Student: The target is a winged helix-turn-helix domain-containing protein from Dysgonomonas: MENFIRSNAENIWELLCERGQMTIRQIGEHTHCRDAIIFMSIGYLVKEDKINIEDKSGTLYFESRNTITEIYY

The starting antibody Fv is: VH: EVQLVQSGAEVKKPGESLKISCQAFGYDLTSLRIEWIRQMPGQGLEWIGLIFINRLITNYNENFKGQATLSADKSSSTAYLQWSSLKASDTAMYFCARKPGGSVVDNWFAYWGQGTMVTVSS VL: DVVMTQTPLSLPVTPGEPASISCTSGQSLLYSPGNNRLHWYLQKPGQSPKLLIYKASNRFSGVPDRFSGSGSGTDFTLKISRVEAEDVGVYFCSQYTNMQTTFGQGTKLEIK

Here is the predicted structure of the unmutated complex.
């Protein structure tokens, strides 16, 4: 069970890195996980300091907390 | 077909910096992620890190933080590996590699560049 | 962070004989039923690594059926039913967790 939650959390983190900000519905559409599993996985990511959460008018938006690399000329 | 083409071989002295490139060709480049692996002579494979080219997001092997810097040029679908203050032990073949697109669960390296040999000697 | 242990590190084999390579992970690589984040590569002399087996047991396109992969969780095996001269090279297992890849040390297969 513990490994299952960690694995889903890692998939969600990667998905957010690739796609950018997403809602629970969008995460569910890409991962095919029930909301309960998604929220537990997000809890794991919060503990690991890998995710930002924004509440906009009652809707939660999730995005990765990663270092952005700039291009130097 | 998907191809990864790397810059040419380099000969360096200790203390110099390195910047090598990996350019992706083919279709389906909108979610491009390039990963870097090195192989010291006669040794195994060491994963350095990855970059999502379109979002400029990186993830590094902890052992190479402070030495390796990954960057990219989105318009040319090119990733760069920079290495600060080279040592003789950084002599290695440097590969870029790519996973299949379309799914985060497809996490195997299906496509590899030809490698860039970097020799660091006095 | 995940330790991958590969045995043996050197594997001299007589042509036509079977070969077996073991890969052990410090944590489970199973991410859903029947799906492991464990892959096998062959690097022939002077070449880039090339994918052999993905998700523990699936042969990649063009890979001969004498290669097979098995195992789940933490213990995995690559088997070659009858070794041929073209199979010479270094075999690597890899894992993927936490957006990071780790390779086993490699197994050098040689014809004796």

Where do they meet?

Tutor: Mainly along the target's helical stretch from Asn3 to Arg19, and at a loop around Asn66 and Thr69. Antibody residues carry H: or L: for heavy or light chain, numbered sequentially along each; target residues have no prefix. All structures and outcomes here come from a prediction model, so real binding may differ.

Student: What does the mutation H:K99G in CDR-H3 do?

Tutor: Predicted affinity decreases. Neither residue holds a steady target contact, but H:Val104 leaves Asn11 and L:Arg37 loses its salt bridge to Glu10. Glycine may loosen the loop.

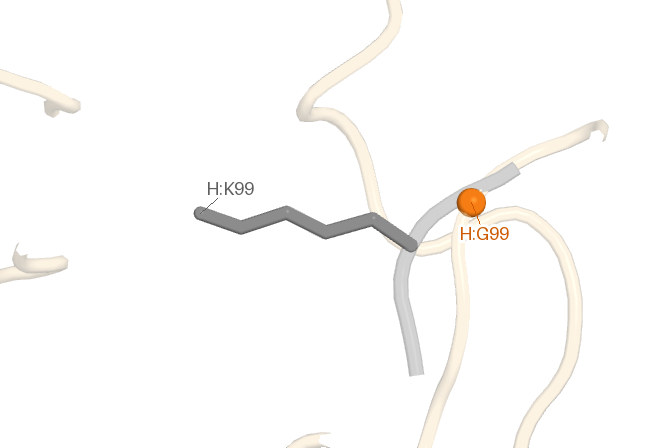
H:K99G has no target residue near enough to draw; close-ups show old side chains in gray, new ones in orange and target residues in blue. The close-ups each come from a single predicted structure, whose polar contacts are dashed; some don't hold up in repeat predictions, and the text doesn't count them.

Student: What about H:F52M and H:R55L in CDR-H2, with L:Y96F in CDR-L3?

Tutor: Predicted binding is much weaker. In the parent sequence, H:Phe52 lies against Cys17 and Glu18, H:Arg55 hydrogen-bonds to the Cys17 backbone, and L:Tyr96 to Glu14. The replacements cannot make those hydrogen bonds, but the complex is too uncertain to single out a cause.

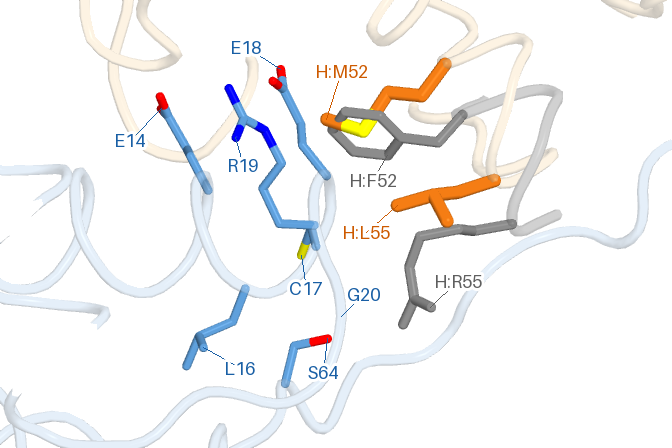
H:R55L and H:F52M, with target residues including Cys17, Glu18 and Arg19.

Student: And H:I57T in CDR-H2?

Tutor: It is a better predicted binder and becomes the parent sequence. Threonine keeps isoleucine's contacts with Cys17 and Asn66 and takes over the hydrogen bond to the Cys17 backbone from H:Arg55. The H:Thr58 backbone also bonds to Asn66. A small side chain that both packs and bonds seems to suit this spot.

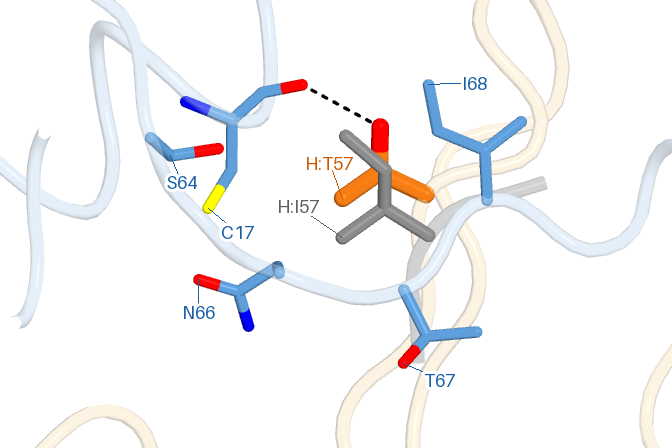
H:I57T beside Cys17, Ser64 and Asn66.

Student: How does H:R55W fare in that loop?

Tutor: It is predicted to bind worse. Tryptophan touches Arg19 and Gly20, as arginine does, and even adds a hydrogen bond to the Arg19 backbone. The contacts don't explain the decline.

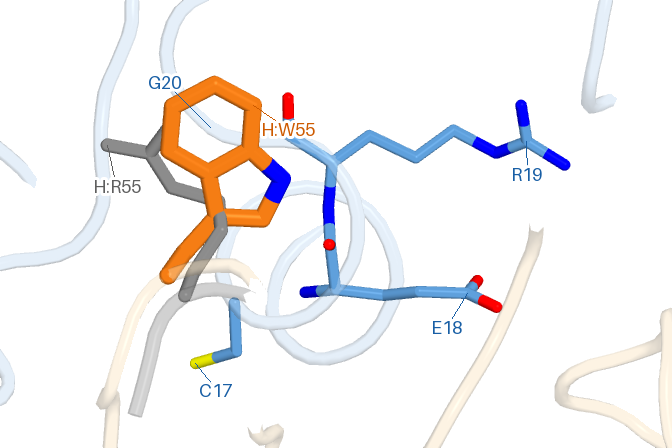
H:R55W beside Cys17 through Gly20.

Student: What happens with H:S31F in CDR-H1?

Tutor: Predicted affinity is essentially unchanged, so the parent sequence stays. Serine only grazes Glu18, whereas the ring rests against Glu18 and Arg19, and H:Asn54 bonds to the Glu18 backbone. More contact need not bring a gain.

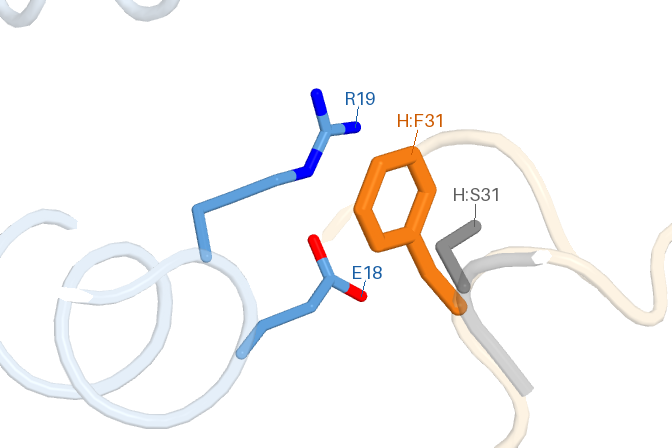
H:S31F with Glu18 and Arg19.

Student: Suppose CDR-L3 takes L:Y96R and L:T97R.

Tutor: The pair is predicted to diminish binding greatly. The parent's L:Tyr96 touches and hydrogen-bonds to Glu14, while L:Thr97 brushes Glu10. Arginines might seem natural partners for glutamates, but the model finds no reliable placement, perhaps because of crowding.

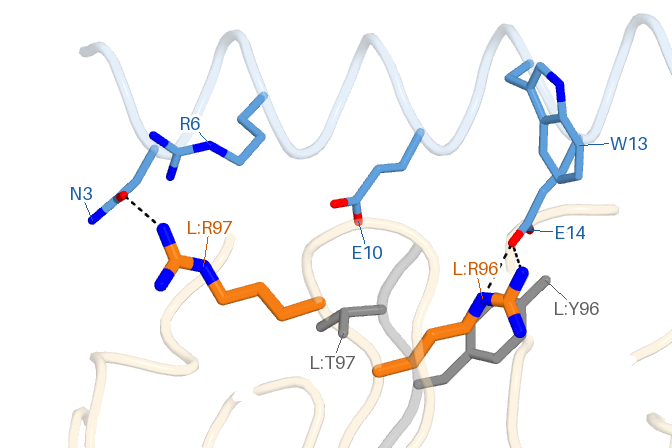
L:Y96R and L:T97R, with target residues including Glu10, Trp13 and Glu14.

Student: What if H:S31F is combined with H:L56G in CDR-H2 and L:Y31F in CDR-L1?

Tutor: Predicted affinity increases greatly, and all three carry forward. H:Phe31 again meets Glu18 and Arg19, H:Gly56 keeps the backbone bond to Thr69, and L:Phe31 touches Arg6 as well as Ser7. Framework residues H:Ala72 and H:Asp73 now engage Tyr72, through backbone bonding and packing respectively. Glycine may let the target's tail settle closer, but this trial cannot apportion the credit.

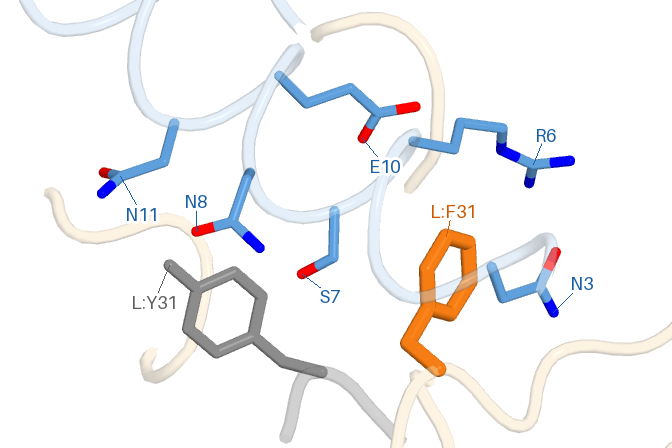
L:Y31F, with target residues including Arg6 and Ser7.

Student: How about H:I53V and H:T57D in CDR-H2?

Tutor: That is a far poorer predicted binder. H:Val53, like isoleucine, only skims Ile71. H:Asp57 bonds to Ser64 instead of the Cys17 backbone, and H:Thr58 loses its bond to Asn66. Aspartate's charged side chain cannot donate a hydrogen bond as threonine's does, which may matter, though valine could contribute.

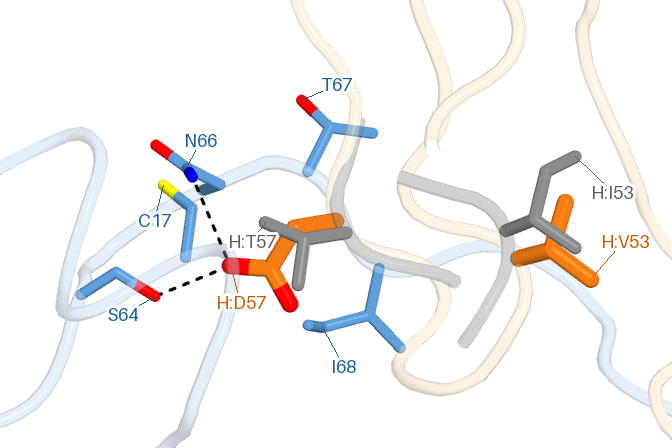
H:T57D and H:I53V, with target residues including Cys17, Ser64 and Asn66.

Student: And L:F31Q in CDR-L1 with L:M99L in CDR-L3?

Tutor: Together they are predicted to bind much worse. Glutamine trades the ring's packing against Arg6 and Ser7 for a hydrogen bond to Ser7. Methionine spans Trp13, Glu14 and Cys17, whereas the shorter, branched leucine reaches only Trp13. Either loss of packing could be responsible.

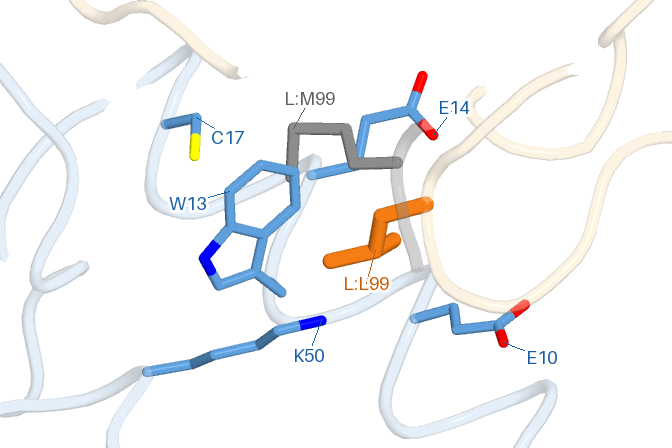
L:M99L, with target residues including Trp13, Glu14 and Cys17.

Student: What does reverting with H:T57I do?

Tutor: Predicted binding is weaker. Isoleucine still touches Cys17, Asn66 and Ile68 but cannot bond to the Cys17 backbone, which points to threonine's hydroxyl as the useful feature.

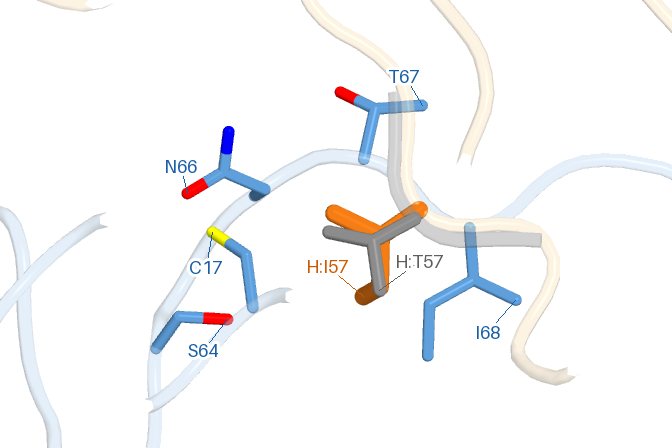
H:T57I beside Cys17, Asn66 and Ile68.

Student: What about H:T57M with L:N98D in CDR-L3?

Tutor: Predicted affinity decreases sharply. Methionine also keeps the packing and loses the Cys17 bond. L:Asn98 hydrogen-bonds to Lys50; aspartate forms salt bridges with Lys50 and Arg6 but puts negative charge near Glu10. The missing bond, the repulsion or both may outweigh those bridges.

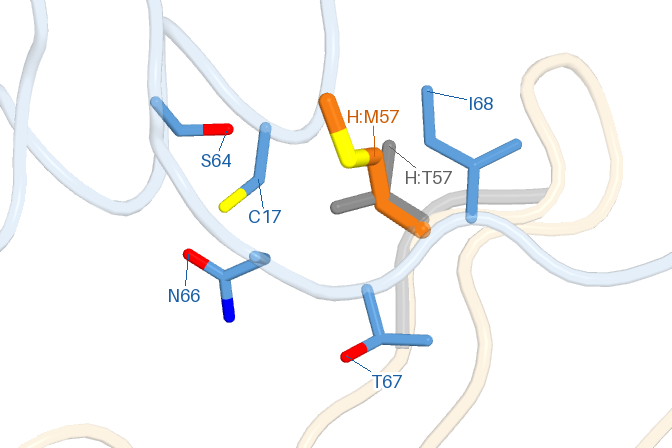
H:T57M beside Cys17, Asn66 and Ile68.

Student: How do H:R33I in CDR-H1 and H:G102D and H:V104A in CDR-H3 fare?

Tutor: They are predicted to diminish binding severely. Isoleucine gives up the salt bridge to Glu14, aspartate brings a like charge near it where glycine had no steady contact, and alanine touches Glu10 and Asn11 rather than Asn11 and Glu14. L:Tyr96 loses its Glu14 hydrogen bond too. Stripping that glutamate of partners is a plausible cause.

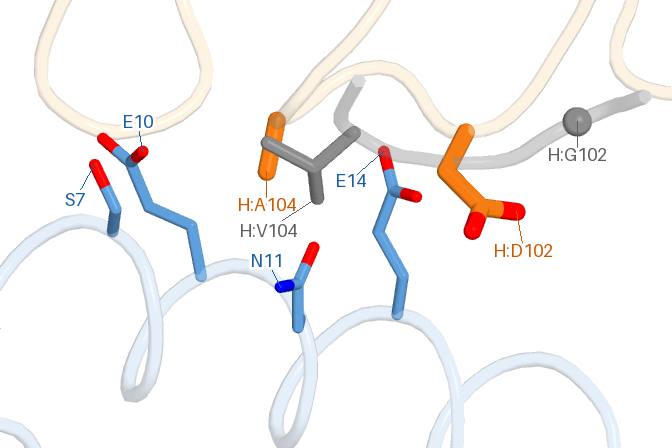
H:V104A and H:G102D with Ser7, Glu10, Asn11 and Glu14.

Student: And H:I53L in CDR-H2?

Tutor: Predicted binding is about the same, and the parent sequence is retained. Both isomers make only glancing contact with Ile71. New contacts from H:Lys74 and H:Ser75 to Tyr73 bring no evident benefit.

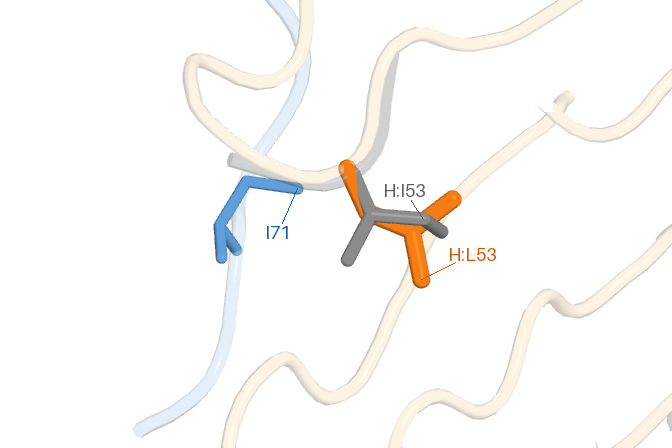
H:I53L with Ile71.

Student: What does H:T58A do in that loop?

Tutor: It makes a poorer predicted binder. The backbone bonds to Asn66 and Thr67 survive, but threonine's side-chain bond to the Thr67 backbone and its contact with Thr69 vanish. Its hydroxyl and methyl probably help secure the target's loop.

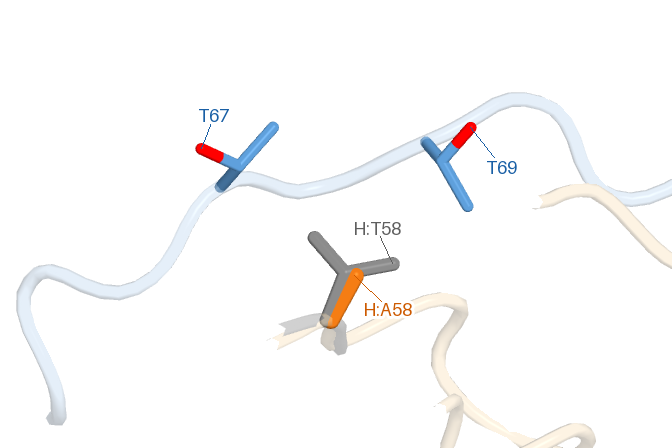
H:T58A with Thr67 and Thr69.

Student: Suppose CDR-H2 takes H:I51P and H:N54Y.

Tutor: The design is predicted to bind far worse. In the parent sequence, H:Ile51 rests against Thr69 and H:Asn54 grazes Glu18; the mutant's position is too uncertain to assign contacts. Proline might distort the backbone, or tyrosine might be too bulky.

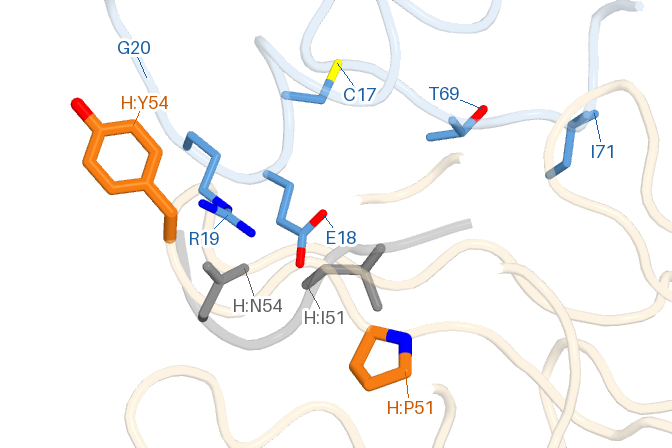
H:N54Y and H:I51P, with target residues including Glu18, Thr69 and Ile71.

Student: What about H:F109L in CDR-H3 with L:R37Y in CDR-L1?

Tutor: This pair is predicted to boost binding and is carried forward. L:Arg37 gives up its hydrogen bond to Ser7 and salt bridge to Glu10, and neither new residue steadily touches the target. Elsewhere, H:Phe52 gains contact with Glu14, H:Arg55 with Glu18 and H:Ser75 with Tyr73, while H:Phe31 leaves Arg19. The antibody may sit slightly differently, but the contacts give no clear explanation.

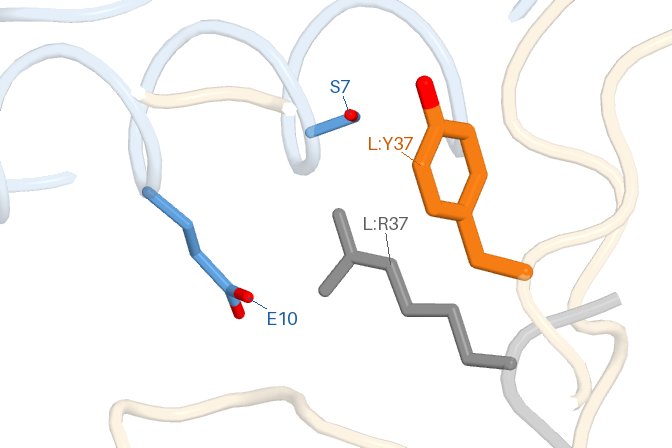
L:R37Y with Ser7 and Glu10.

Student: Which design is best overall?

Tutor: That last one, a far better predicted binder than the start. It carries H:S31F, H:L56G, H:I57T, H:F109L, L:Y31F and L:R37Y: VH: EVQLVQSGAEVKKPGESLKISCQAFGYDLTFLRIEWIRQMPGQGLEWIGLIFINRGTTNYNENFKGQATLSADKSSSTAYLQWSSLKASDTAMYFCARKPGGSVVDNWLAYWGQGTMVTVSS VL: DVVMTQTPLSLPVTPGEPASISCTSGQSLLFSPGNNYLHWYLQKPGQSPKLLIYKASNRFSGVPDRFSGSGSGTDFTLKISRVEAEDVGVYFCSQYTNMQTTFGQGTKLEIK

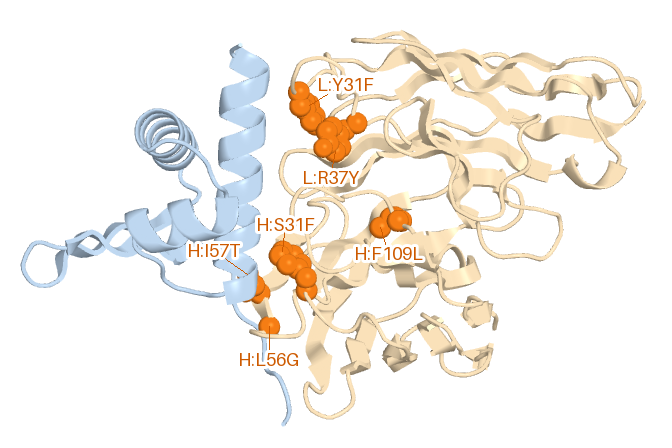
The final complex, with the target pale blue, the antibody pale orange and side chains that differ from the start as orange spheres.

Student: So what does this target want?

Tutor: The predictions favor a binder that grips both the helix and the tail from Asn66 to Tyr73. The clearest preference is for small side chains that pack and hydrogen-bond to the target's backbone: H:Thr57 at Cys17 and H:Thr58 at Thr67. H:Gly56 and framework residues H:Ala72 and H:Lys74 hold the tail through backbone bonds.

Along the helix, the favored designs give Glu14 a positive partner, H:Arg33, and a hydrogen-bond donor, L:Tyr96. They cover the nearby surface with aromatic H:Phe52 and L:Phe31 and flexible, nonpolar L:Met99. These preferences are less certain, since those positions change only in combination. The L:Arg37 salt bridge to Glu10 appears dispensable.

The predictions argue against removing either threonine's hydroxyl, replacing H:Lys99 with glycine or H:Arg55 with tryptophan, and, more tentatively, placing negative charge beside Glu10 or Glu14.